# Reshaping a minibinder against a DUF1805 protein

The starting design is a 91-residue minibinder that lays its third strand along a strand of the target, a DUF1805 domain-containing protein from Massilicoli timonensis.

Target sequence: MKTMQLHGEYFIAVTIRLPHNEIRLITCTHGILCTAQFSVSFTQEHRSQCVMAIVEQGDSFEELLESQIISCTAAAAAKGITVGMSGEEALFGMFS

Starting binder: MSKLEKIEKEIEDVLEEVIEELKKKNGDDPSYSITMKVEKDDDGNKEIVEVIIKIKVDGKEVEIEFSLPINNPNALLIIIILIAVKSLLFQ

A model of the two together, with the target as the first chain:
């Protein structure tokens, strides 16, 4: 899965390769679906400004989409994104 | 200018700002490379640009890989570059 279009919007699957780790996230113009491990790379100030939905693990993009959100930022909550949604549901919720 | 050249220039413009910030912060001599390849999507209907960005700083190499539809790349490039910079700074 490389890109996906829905209602004229694109979801971008991103892989970041570090010397000893790989990080996966899915992003669009309205927000980010990522792992708990990656989310700690943002300061609390930056996270408060981002629409971000967080899952526990993302060893594949399929896992990101199928896993349940364990936390989200206030900006994401304002869009109706809640703990317990799937990653896919949260991504589509970012367009509200 | 071709669509591919526009995408590359936008990525380069953002990366140059990122590299200058890294240079100021670390005093190192950071470098980057961009590799771009046009392919068809999984359905074979639309052109996709596969992008690989490598950033070398402080003896580390970070690679960022993603694909963009050739027709609408702009805001997603900015997000991806900011994510890459964040990953480098907080490691």
């Amino acid at each position: 899965m490389k890109t996906m279009q829905l209602h004229g919007e694109y979801f971008i699957a991103v892989t970041i390769r570090l010397p000893h780790n790989e990080i996966r996230l899915i992003t669009c113009t309205h927000g980010i679906l990522c792992t708990a491990q990656f989310s700690v790379s943002f300061t609390q100030e930056h996270r408060s400004q981002c629409v971000m939905a967080i899952v526990e693990q993302g060893d594949s993009f399929e896992e990101l989409l199928e896993s349940q959100i364990i936390s989200c930022t206030a900006a994401a909550a304002a869009k109706g994104i809640t703990v317990g949604m799937s990653g896919e549901e949260a991504l589509f919720g970012m367009f509200s | 200018m071709s669509k591919l050249e526009k995408i590359e220039k936008e990525i380069e413009d953002v990366l140059e700002e990122v590299i200058e910030e890294l240079k100021k912060k670390n005093g190192d001599d950071p470098s980057y490379s961009i590799t771009m390849k046009v392919e068809k999507d999984d359905d074979g209907n639309k052109e996709i640009v596969e992008v690989i960005i490598k950033i070398k700083v402080d003896g580390k190499e970070v690679e960022i890989e993603f694909s963009l539809p050739i027709n609408n790349p702009n805001a997603l490039l900015i997000i991806i570059i900011l994510i890459a910079v964040k990953s480098l700074l907080f490691q």

Binder Glu63 and Glu65 make backbone hydrogen bonds to target Arg17 and Thr15, respectively, and both form salt bridges with Arg17. Binder Val62, Phe66, Leu68 and Pro69 rest against target Leu18, Val14, Ile12 and Tyr10, while binder Glu39 and Glu50 pair with target Lys2. All structures and binding changes here are computed, not measured in the lab.

## E39K and S67N

Binder Glu39 pairs with target Lys2, and Ser67 brushes the target's N-terminus and strand. The E39K/S67N form is predicted to grip about as tightly, so the start remains the running best. The salt bridge disappears, suggesting it is dispensable, and Asn67 makes only glancing contacts.

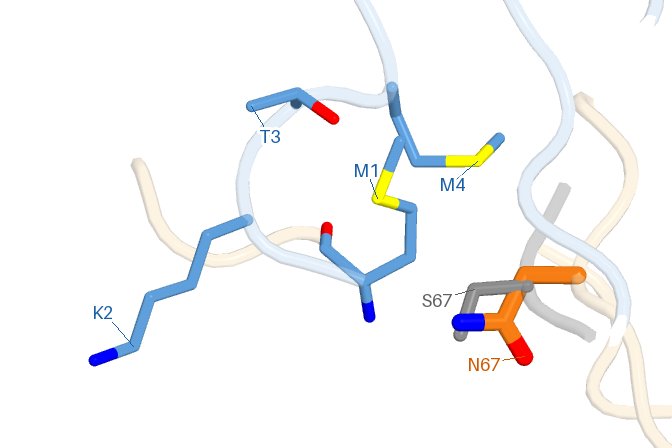
S67N near target Met1, Lys2 and Thr3, with the old side chain gray, the new orange and target residues blue. The close-ups each come from a single predicted structure, whose polar contacts are dashed; some don't hold up in repeat predictions, and the text doesn't count them.

## N72Q

Binder Asn72, in a loop, has no persistent target contact. Taken on its own, N72Q is predicted to favor binding, and it becomes the running best. Gln72 grazes target Tyr10 and Thr29, probably thanks to its extra methylene.

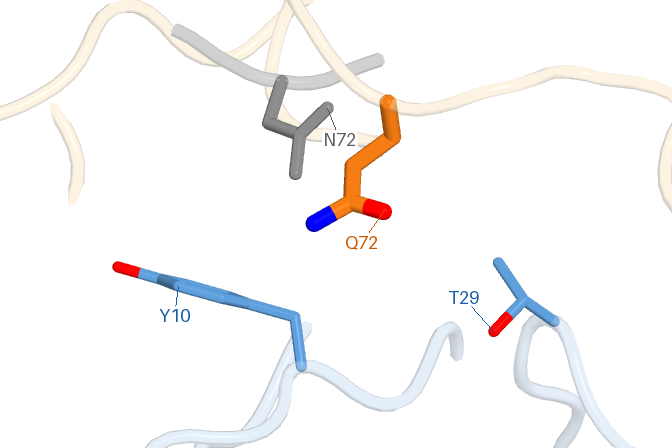
N72Q with target Tyr10 and Thr29.

## E61F and P73N

Binder Glu61 skims target Arg17 through Pro19, and loop residue Pro73 leans on target Thr29. The modelled complex bearing E61F/P73N is likely looser than with the running best, and both are dropped. The binder shifts, Phe61 finds little to bury itself against, and Asn73 only brushes Thr29. Either mutation could be responsible.

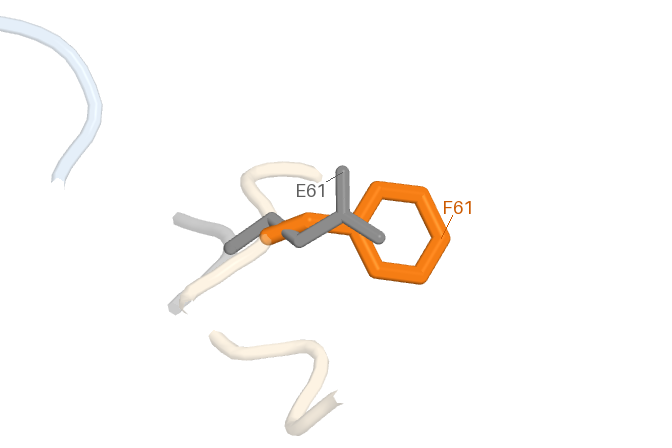
E61F, with no target residue close enough to draw.

## P69V and N74H

Binder Pro69, on the third strand, meets target Tyr10; Asn74 has no steady partner. If P69V and N74H were made, predicted binding would probably improve, and both are kept. Val69 still meets Tyr10, His74 stays free, and binder Leu76 gains target Ile32. Valine may suit the strand better, though the mutations are not separated.

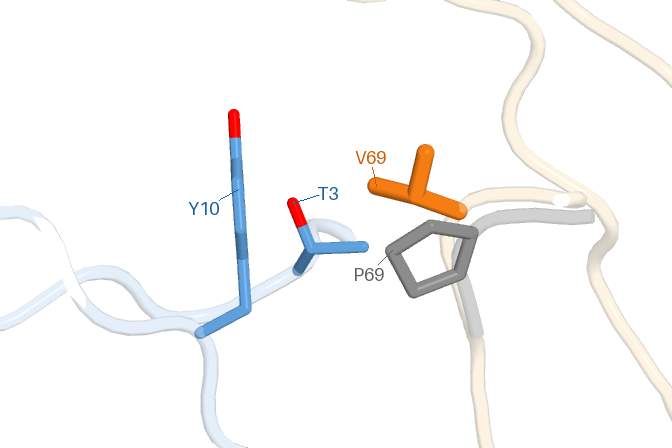
P69V with target Thr3 and Tyr10.

## E39Y, E50D and L77Q

Binder Glu39 now lacks a partner, Glu50 grazes target Met1, and Leu77, in the second helix, contacts target Ile12. When these mutations are applied, binding is expected to weaken, so none is kept. Gln77 hydrogen-bonds to the backbone of target Cys28, but binder Leu76 loses target Gly31 and Ile32, perhaps a poor trade.

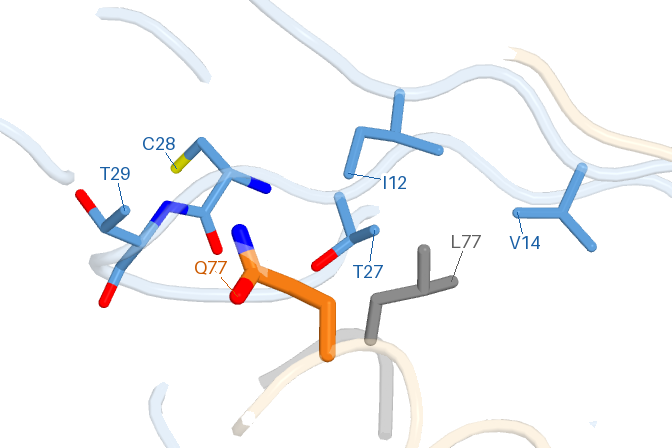
L77Q with target Ile12, Val14 and Thr27 through Thr29.

## D42K, P73D and L76E

Binder Asp42 is free, Pro73 touches target Thr29, and Leu76 covers target Gly31 and Ile32. This form is predicted to grip less tightly and is discarded. The binder moves and Glu76 holds no contact, plausibly because a carboxylate suits that nonpolar patch poorly.

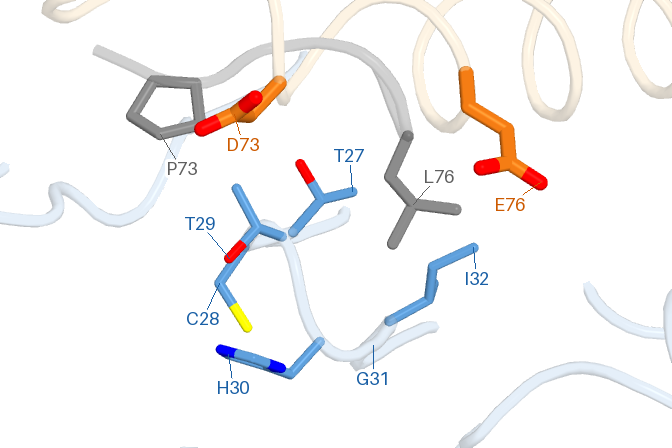
L76E and P73D beside target Thr27 through Ile32.

## K46W and E50A

Binder Lys46 lies against target Tyr10 and hydrogen-bonds to it; Glu50 grazes target Met1. Together, K46W and E50A are predicted to disfavor binding strongly, and are dropped. Neither new residue holds the target, and the binder shifts. Losing lysine's flexible reach to Tyr10 may contribute.

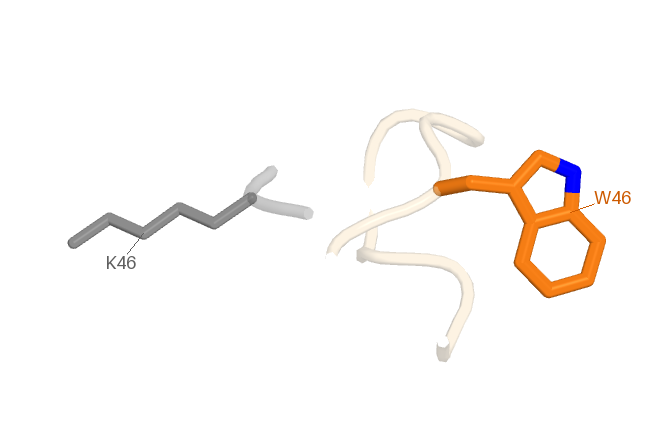
K46W, with the old binder laid onto the new pose and no target residue close enough to draw.

## E8R, E20K and S67A

Binder Glu8 and Glu20, in the first helix, have no steady contacts; Ser67 lightly touches the target's N-terminus and strand. The modelled complex is likely tighter than with the running best, and all three carry forward. Ala67 settles against target Met1 and Thr3, a natural place for a methyl group. Arg8 and Lys20 stay free, but their charge could also matter.

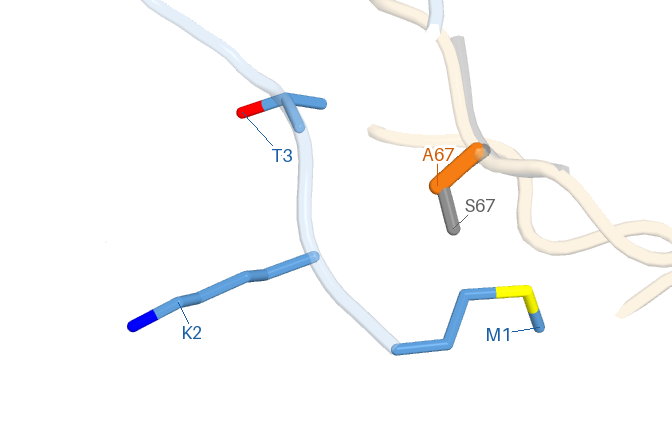
S67A with target Met1, Lys2 and Thr3.

## L77Q

Binder Leu77 still contacts target Ile12. If L77Q alone were made, predicted binding would probably suffer, so leucine stays. Gln77 adds contacts and a hydrogen bond to the backbone of target Thr27, yet binder Glu50, Glu65 and Ala67 all lose target Met1. The new bond may not repay burying an amide and disturbing that packing.

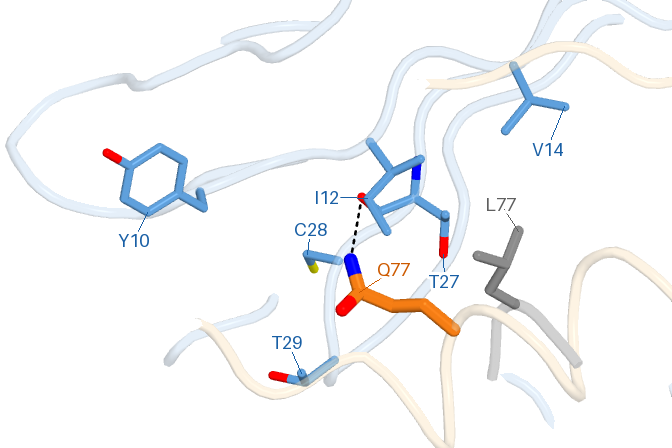
L77Q among target Tyr10, Ile12, Val14 and Thr27 through Thr29.

## E50D, F66W and L76V

Binder Glu50 contacts target Met1, Phe66 covers target Ile12 and Val14, and Leu76 meets target Gly31 and Ile32. With these mutations, binding is expected to weaken sharply, and they are rejected. The binder shifts: Trp66 keeps its partners, Asp50 loses Met1, and Val76 moves to target Thr27. Shorter reach at 50 and 76, or bulk at 66, could explain it.

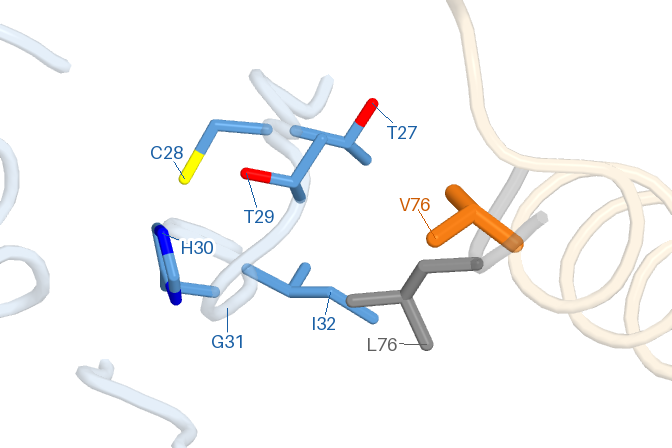
L76V beside target Thr27 through Ile32.

## D42K

Binder Asp42 sits in a loop without a target partner. The D42K form is predicted to grip about as tightly, leaving the running best unchanged. Lys42 is equally unengaged, so the earlier loss with D42K, P73D and L76E probably arose from the other mutations.

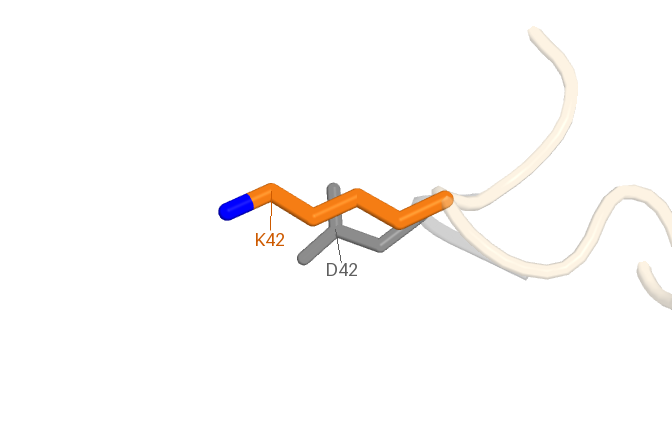
D42K, with no target residue close enough to draw.

## E65K, F66L and L77A

Binder Glu65 pairs with target Arg17, Phe66 covers target Ile12 and Val14, and Leu77 also meets Ile12. Together, these mutations are predicted to disfavor binding strongly, and none survives. Lys65 keeps its backbone bond but brings positive charge near Arg17, while Leu66 loses Ile12 and Ala77 merely grazes it. Repulsion and thinner packing probably compound each other.

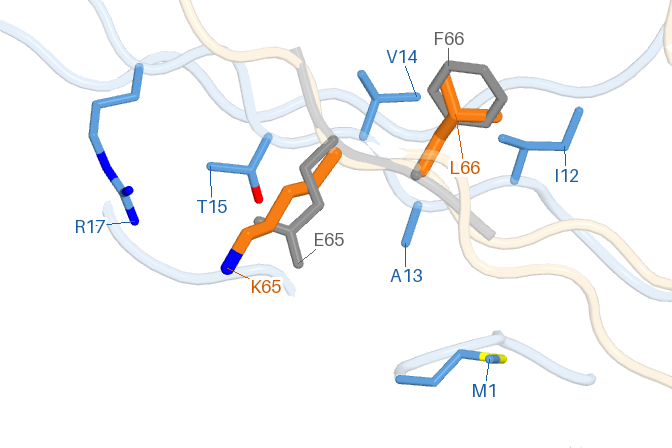
E65K and F66L with target Met1, Ile12 through Thr15, and Arg17.

## A67P and A84G

Binder Ala67 contacts target Met1 and Thr3; Ala84, in the second helix, meets target Phe38. The modelled complex is likely looser than with the running best, so both are dropped. Pro67 keeps its partners, Gly84 only skims Phe38, and binder Leu76 loses its contacts. Proline, lacking a backbone NH, may distort the strand.

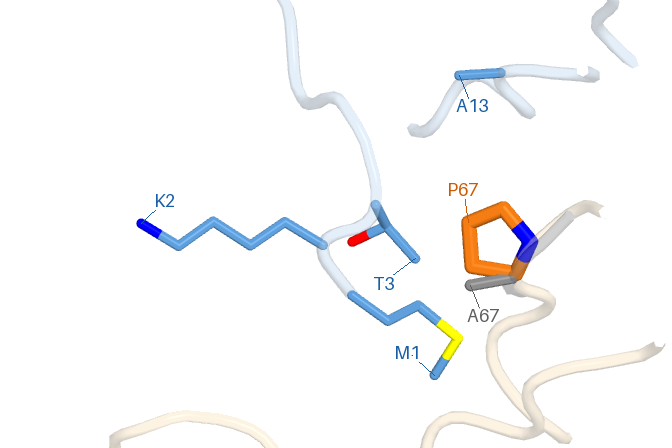
A67P with target Met1, Lys2, Thr3 and Ala13.

## L68M, P73D and A84G

Binder Leu68 contacts target Ile12, Pro73 now just grazes target Ile12 and Thr29, and Ala84 meets target Phe38. If these mutations were made, predicted binding would probably improve, and they become the running best. Met68 keeps Ile12, Asp73 rests on Thr29, and binder Gln72 gains target Tyr10 and a hydrogen bond to the backbone of target Phe11. Flexible methionine may let the loop settle. P73D and A84G are evidently tolerable here, casting suspicion on their earlier companions, L76E and A67P.

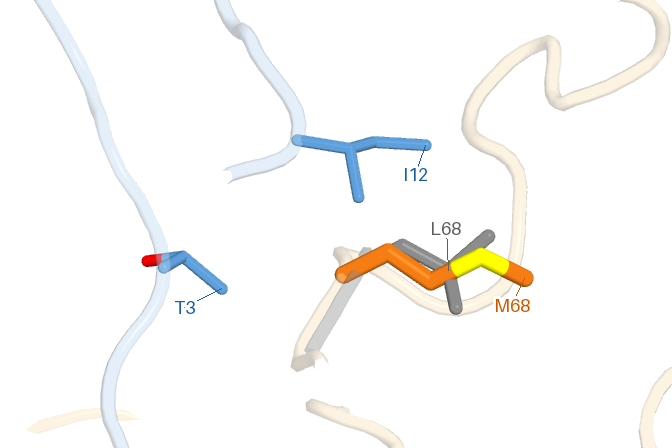
L68M with target Thr3 and Ile12.

## K46L and E50N

Binder Lys46 lies against target Tyr10, and Glu50 against target Met1. When K46L and E50N are applied, binding is expected to weaken, so neither is kept. Leu46 retains Tyr10, Asn50 only brushes Met1, and binder Gln72 switches its hydrogen bond from target Phe11 to Tyr10. Again, shortening residue 50 may cost packing.

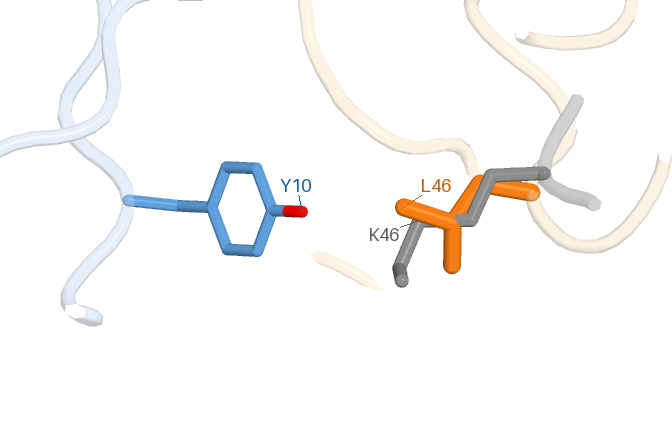
K46L with target Tyr10.

## E63T, L77W and I80V

Binder Glu63 pairs with target Arg17, Leu77 now skims target Ile12 and Val14, and Ile80 nestles among target Leu25, Thr27, Ile32 and Phe38. This form is predicted to grip less tightly and is set aside. Thr63 keeps the backbone bond without the salt bridge, Trp77 contacts Ile12, and Val80 loses its hold. Perhaps valine is too short, especially beside a bulky tryptophan.

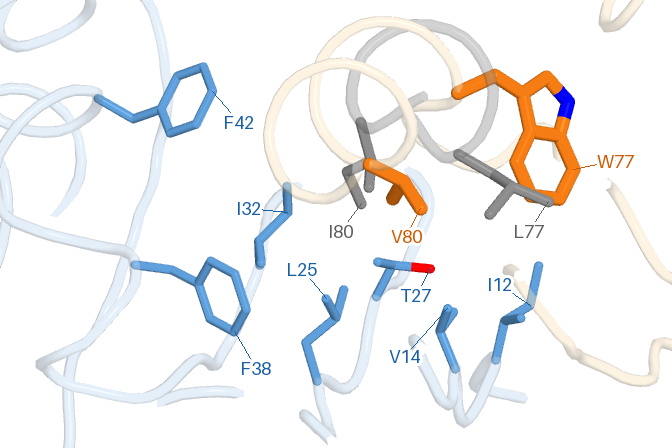
I80V and L77W with target Ile12, Val14, Leu25, Thr27, Ile32, Phe38 and Phe42.

## V51Q, K60R and S87K

Binder Val51 grazes target Met1, Lys60 lies against target Pro19, and Ser87 hydrogen-bonds to the backbone of target Ser41. Together, these mutations are predicted to disfavor binding strongly, and are rejected. Gln51 still grazes Met1, Arg60 leaves Pro19, and Lys87 touches Ser41 without the bond. That bond may need a short hydroxyl side chain, though no mutation is isolated.

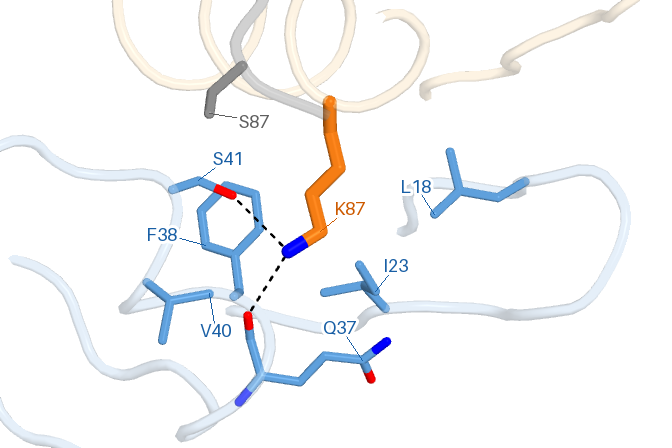
S87K with target Leu18, Ile23, Gln37, Phe38, Val40 and Ser41.

## The final design

The best design carries E8R, E20K, S67A, L68M, P69V, N72Q, P73D, N74H and A84G. It is predicted to bind far better than the start, with a confidently modelled interface.

Final binder: MSKLEKIRKEIEDVLEEVIKELKKKNGDDPSYSITMKVEKDDDGNKEIVEVIIKIKVDGKEVEIEFAMVINQDHALLIIIILIGVKSLLFQ

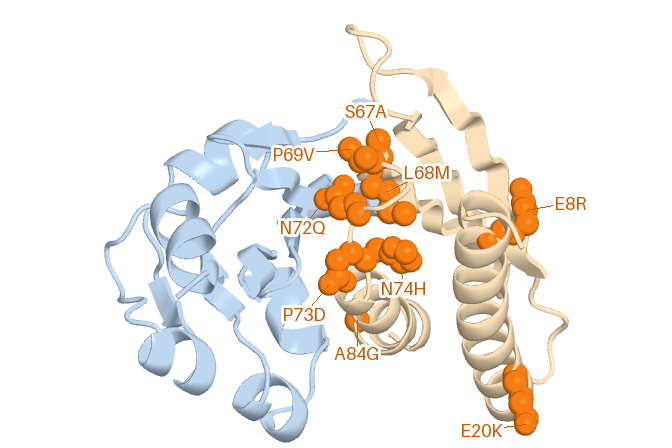
The whole final complex, target pale blue and binder pale orange, with changed side chains as orange spheres.

## What this target wants

The predictions favor a binder strand paired with target Thr15 and Arg17, with glutamates at binder positions 63 and 65 facing the arginine. Along that strand, they favor nonpolar Val62, Phe66, Met68 and Val69 over target Leu18, Val14, Ile12 and Tyr10. Small Ala67 and long Glu50 suit target Met1, while binder Lys46 and Gln72 reach target Tyr10 and Lys60 reaches target Pro19.

On the binder's second helix, they favor leucines at 76 and 77, Ile80 and Leu88 against the hydrophobic surface around target Phe38, and Ser87 bonded to target Ser41.

They disfavor glutamine at binder position 77, even with its extra hydrogen bond. Less certainly, since these mutations come in groups, they argue against positive charge at 65, proline at 67, replacing Lys46, Phe66 or Ser87, and shortening or charging the hydrophobic residues at 76 and 80.